# Side-chain edits in a minibinder for catechol 2,3-dioxygenase

The starting design is a helical minibinder of 64 residues, modelled against catechol 2,3-dioxygenase from Actinacidiphila glaucinigra. All structures and outcomes here are computed predictions, not laboratory measurements.

Target sequence: MPHRSRIPRVLIKDGVMDYSIEVMIVPVTDVDRSSAFYTERAGFALDVDYAPADGFRVVQLTPPGSACSVQIGVGLTDAVPGSLRNLHLVVDDVERARRELAERGVAVGEVRHKWPVGEWRGGFRPGVDPERRDYASFVGFADPDGNTWVVQERGFHRAA

Starting binder: MSEARKAFVKFLRKNPDLAMLILQLPREKIKKAKARIFKVLAKGLPEEEARREARKIIEEVAAE

The two are predicted to dock like this:
């Protein structure tokens, strides 16, 4: 008798395999500088620094609470350093996230929210969405090479 | 905290076989392994003993 069970995906067959993005490579010029930025300022956890030979190095950095990690290093990618735009982090309180980033020395932008919602090419207004709707409020920052991040709010819950 | 992180990085750079084992752990297990390895490094053990203890920790965490 199923009451809380979901039908297992393997039983519904003919669909696509389940995927997870587990690692994203972020191209940087200076691995030590970037590692310090992501750990000391952005608050990511350093998982490993692996350098078995000259010309190859992997530093894995995990945002708190994320199942996906960032890798920076040498020999990992031929993408132009600093070329990534709008990597997304999701938090439950974008104002707190901005304060914590700024306190750690990140040059973080101002909070803004999408407005108007129904337009083909919408804009932004200052501050959080008045209703704290999921995915409506944002703040941005960049790493030392110019790779850009957006912090987006979902699941805001005001404490009593 | 910065000092513990620096010691951990130095240790992994000297021991790429151990760094590879950590890289293969699920994300949720890495935090646990790292915390235990920090304690080993704080003891100031001889290098080969520290390597053995760290490998044991990684293997134990992987099996949990």

The binder lies across a target strand that includes L46, D47, V48, D49 and Y50, where hydrophobic and acidic side chains alternate. Its first helix meets this strand through F8, V9, L12 and R13, while R5 reaches target T39. The second helix covers target V48 and Y50. From the third, I30 and K34 touch the same strand, and R27 extends toward target S69.

1. The first candidate makes the edit R13Y in helix 1, where the arginine lies against target D49, close to the like charge of target R57. It is far inferior to the start by the score. The model cannot place this binder reliably, so the cause is uncertain, though a positive charge beside acidic D49 may outweigh any repulsion from R57.

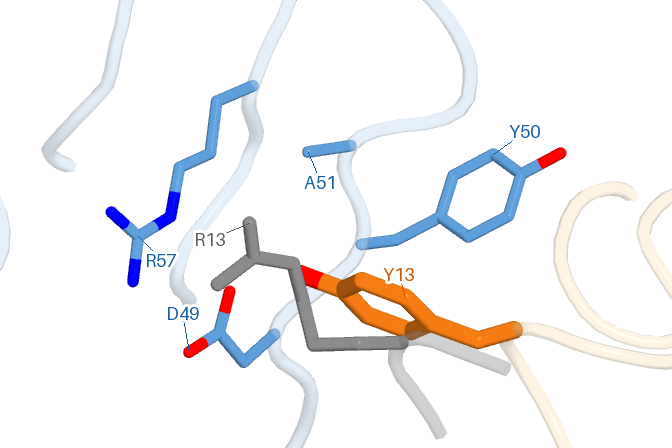
Binder edit R13Y, with the old side chain in gray, the new one in orange, and target D49, Y50, A51 and R57 in blue. Each close-up shows one of several predicted models, with close polar atoms joined by dashes; the description keeps to bonds found in a majority of the models.

2. R27Y replaces the helix 3 arginine that hydrogen-bonds to target S69 and the backbone of target E22. By the score, this candidate is inferior to the start. No dependable pose emerges; perhaps a rigid ring fits poorly where a flexible chain could bend.

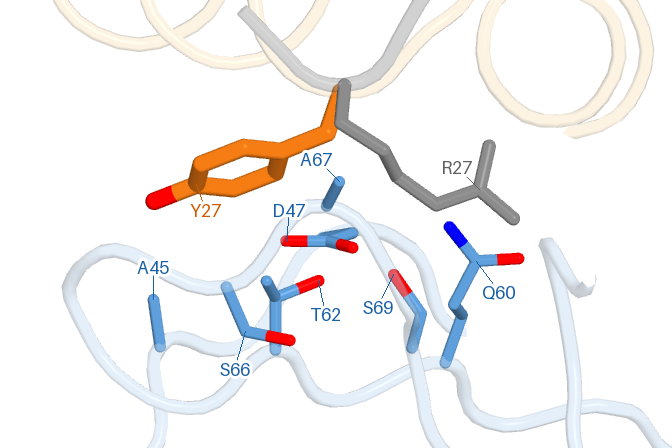
R27Y among target D47, Q60, T62 and S69.

3. R27L puts leucine in place of that same arginine, the partner of target E22 and S69. The result is far superior by the score and becomes the running best. Leucine gives up the hydrogen bonds and rests against target T62 and A67, whose methyl groups probably suit a medium-sized nonpolar side chain.

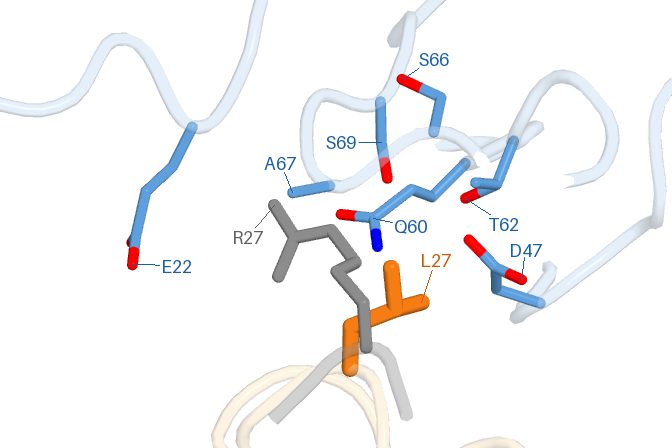
R27L with target E22, T62, A67 and S69.

4. F8Y adds a hydroxyl to the helix 1 ring that leans on target L46. This candidate is superior by the score, and the edit is carried forward. Tyrosine keeps the L46 contact and hydrogen-bonds to the backbone of target D47, which likely helps fix the ring against the strand.

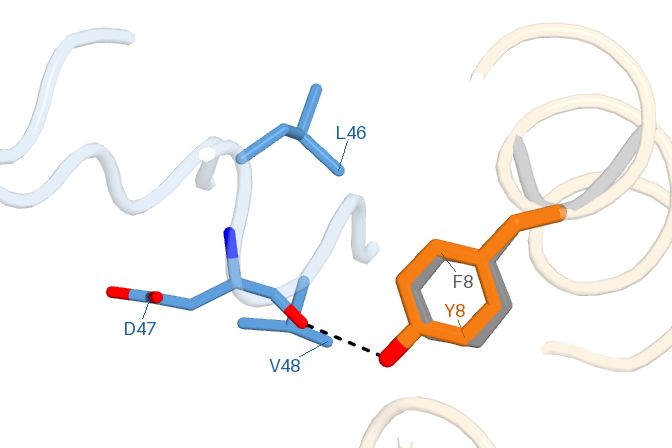
F8Y beside target L46, D47 and V48.

5. R5T+M20G shortens a helix 1 arginine touching target T39 and L46, and removes a helix 2 side chain touching target Y50. The pair is superior by the score, so both edits join the running best. Binder T5 only grazes L46, G20 hardly reaches Y50, and binder P16 also eases away from Y50. Meanwhile, the backbone of binder M1 gains a hydrogen bond to target E40. The binder may be settling differently, but neither edit can be credited alone.

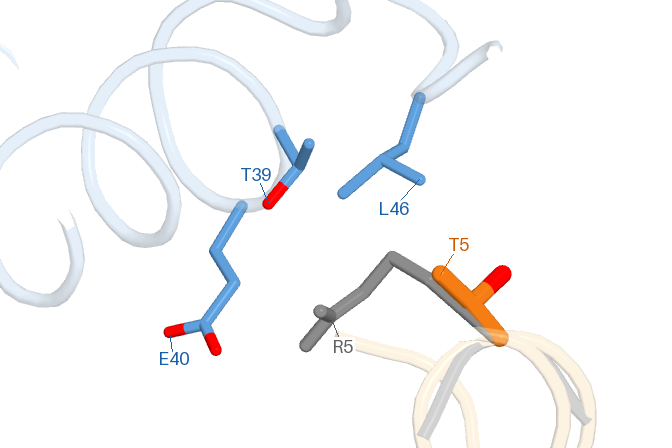
R5T near target T39, E40 and L46.

6. L12H+K34Y changes the helix 1 leucine on target V48 and the helix 3 lysine that hydrogen-bonds to the backbone of target L46. The score rates this candidate far inferior to the running best. Binder H12 touches V48 and target D49 and bonds to the D49 backbone, but Y34 merely brushes L46. Binder V9 loses target D49, and binder R13 loses target A51. A polar ring on a nonpolar spot, the missing lysine bond, or both could be responsible.

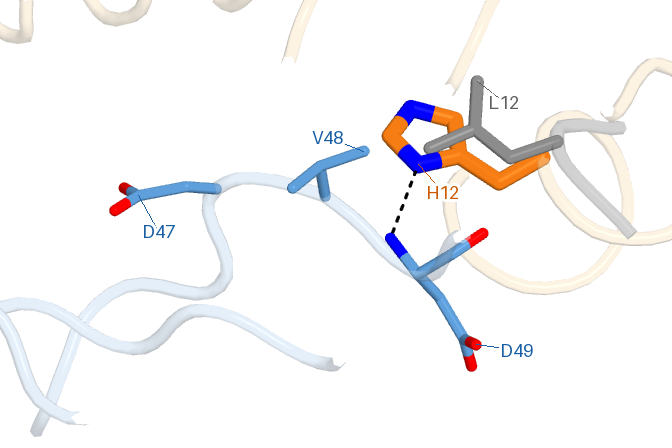
L12H alongside target D47, V48 and D49.

7. R13W swaps tryptophan for the binder arginine, which now touches target D49 and A51. It is inferior by the score. Tryptophan keeps both contacts, hydrogen-bonds to D49 and lies against target R57, so the contacts alone do not explain the result. Losing the positive charge may be the cost.

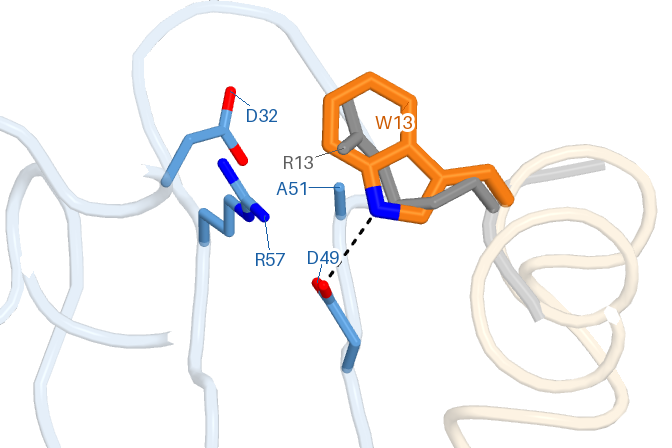
R13W with target D32, D49, A51 and R57.

8. L27T places a small polar residue where the binder's leucine meets target T62 and A67. The running best stays, as this candidate is inferior by the score. Threonine keeps T62 and hydrogen-bonds to target Q60, but no longer reaches A67, and binder R13 loses target A51. The new bond apparently does not repay the lost nonpolar contact.

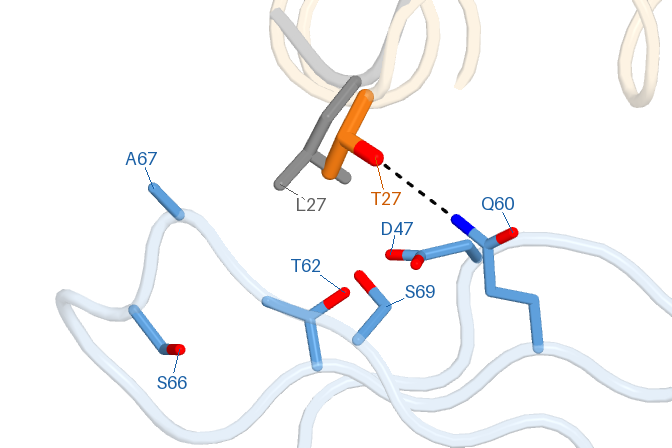
L27T near target Q60, T62 and A67.

9. A19L enlarges the helix 2 alanine that sits against target Y50. By the score it is far inferior, and the model finds no convincing placement for the binder. A methyl group may be about all that fits so near the tyrosine.

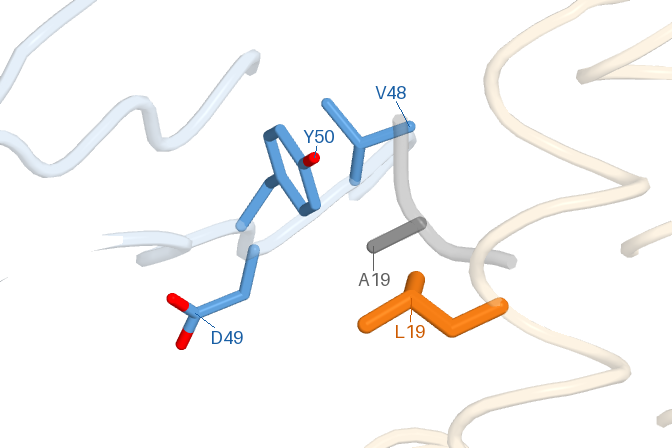
A19L beside target V48, D49 and Y50.

10. I22M trades the branched helix 2 side chain on target V48 for an unbranched one. The candidate is about level by the score, and the running best keeps isoleucine. Methionine still touches V48, as binder I30 now does too, suggesting that either hydrophobic shape can serve here.

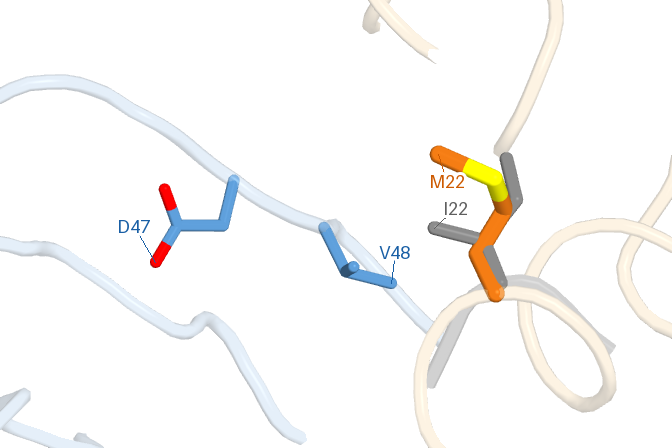
I22M with target D47 and V48.

11. R13P introduces proline at the helix 1 position facing target D49 and A51. This one is far inferior by the score. Proline makes no lasting target contact, binder V9 loses target L46 and D49, and binder M1 loses its bond to target E40. Proline lacks the backbone NH that a helix uses for hydrogen bonding, so a distorted helix 1 could explain these wider losses.

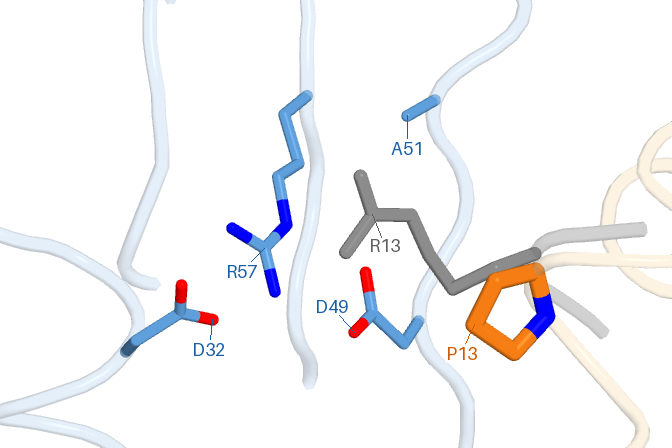
R13P near target D32, D49, A51 and R57.

12. R13N substitutes a short, neutral amide for the binder arginine on target D49 and A51. The score ranks it inferior to the running best. Asparagine only skims D49, although binder P16 gains contact with target P52. Polarity alone seems not to replace arginine's reach and charge.

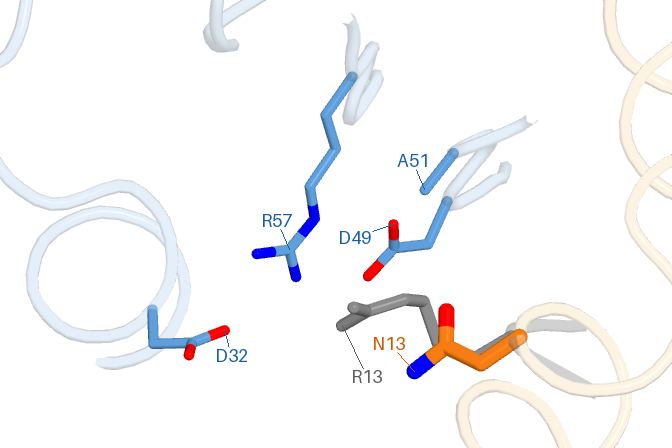
R13N alongside target D32, D49, A51 and R57.

13. R13L+L27V alters both the arginine on target D49 and A51 and the leucine on target T62 and A67. Together, the edits are inferior by the score. Binder L13 keeps only D49 and V27 keeps only T62, while binder P16 picks up target P52. Both side chains are shorter and a charge is gone, so either edit could contribute.

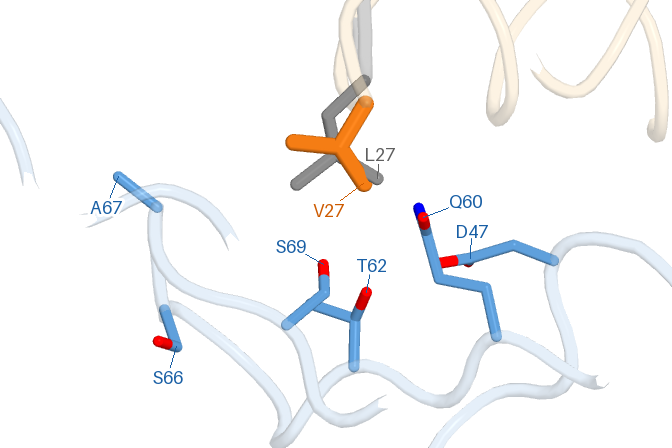
L27V among target Q60, T62, A67 and S69.

14. Y8W enlarges the helix 1 ring that touches target L46 and bonds to the backbone of target D47. The candidate proves far inferior by the score. Tryptophan hydrogen-bonds to the backbones of both residues but no longer nestles against L46. Binder T5 gains L46 and binder L12 gains target D49, yet binder V9 and R13 lose D49, and R13 also loses target A51. The bulkier ring probably shifts helix 1 along the strand.

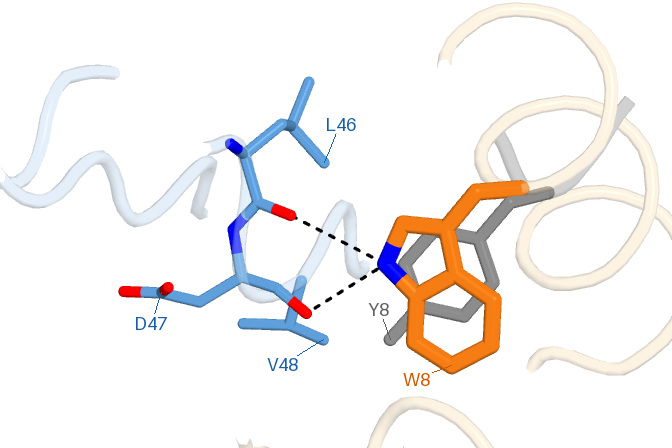
Y8W beside target L46, D47 and V48.

15. P16T replaces a helix 2 proline in only faint contact with target Y50, A51 and P52. By the score, the result is essentially unchanged, and proline stays. Threonine sits against P52, while binder R13 loses target D49 and A51, so the gain and losses may offset each other.

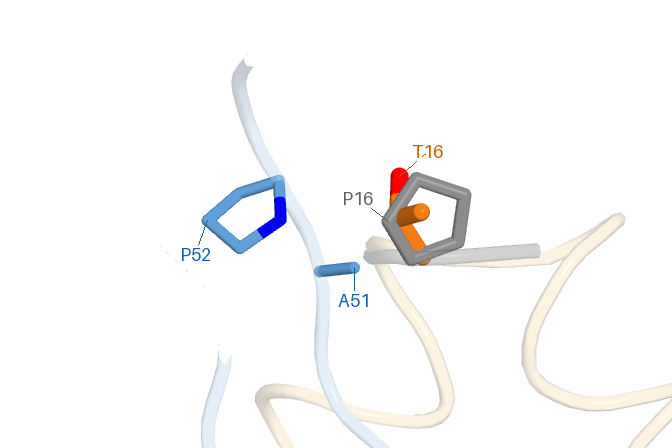
P16T with target A51 and P52.

16. L12K puts a charged side chain in place of the helix 1 leucine covering target V48. It is far inferior to the running best by the score. There is no trustworthy pose to inspect, but the cost of burying a charge against valine is a plausible reason.

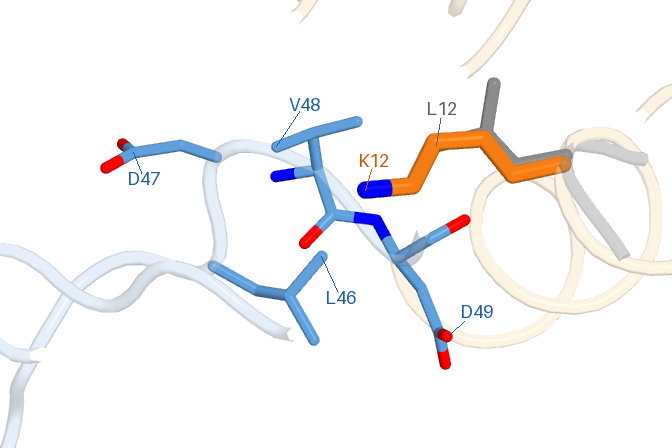
L12K, laid onto the earlier design's pose, with target L46, D47, V48 and D49.

The overall best is candidate 5, carrying R5T+F8Y+M20G+R27L. It is far superior to the start by the score, and its interface is predicted with confidence.

Final binder: MSEATKAYVKFLRKNPDLAGLILQLPLEKIKKAKARIFKVLAKGLPEEEARREARKIIEEVAAE

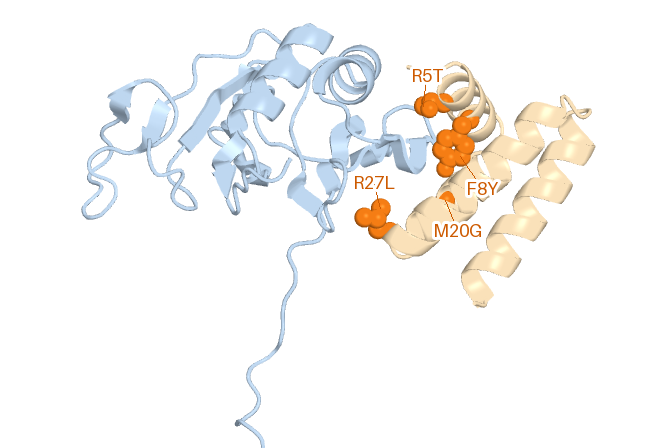
The whole final complex, with the target in pale blue, the binder in pale orange, and side chains that differ from the start as orange spheres.

The predictions favor a binder that covers the target strand from L46 to Y50 with closely fitted, mostly nonpolar side chains. Binder L12, I22 and L23 gather around target V48, binder V9 meets target L46 and D49, and binder A19 sits against target Y50. Binder Y8 and K34 add hydrogen bonds to the strand's backbone, while the backbone of binder M1 bonds to target E40.

Among the residues tried, the preferred binder has tyrosine at 8, leucine at 12, a small side chain at 19, and arginine at 13 beside target D49, despite nearby target R57. Position 27 does best with leucine, which is nonpolar and long enough to span target T62 and A67. Threonine at 16 and methionine at 22 are tolerated. The predictions argue against lysine at 12, extra bulk at 8 or 19, an aromatic or polar residue at 27, and replacing the arginine at 13, especially with proline or tyrosine. An added hydrogen bond appears most useful when it preserves the packing and charge already in place.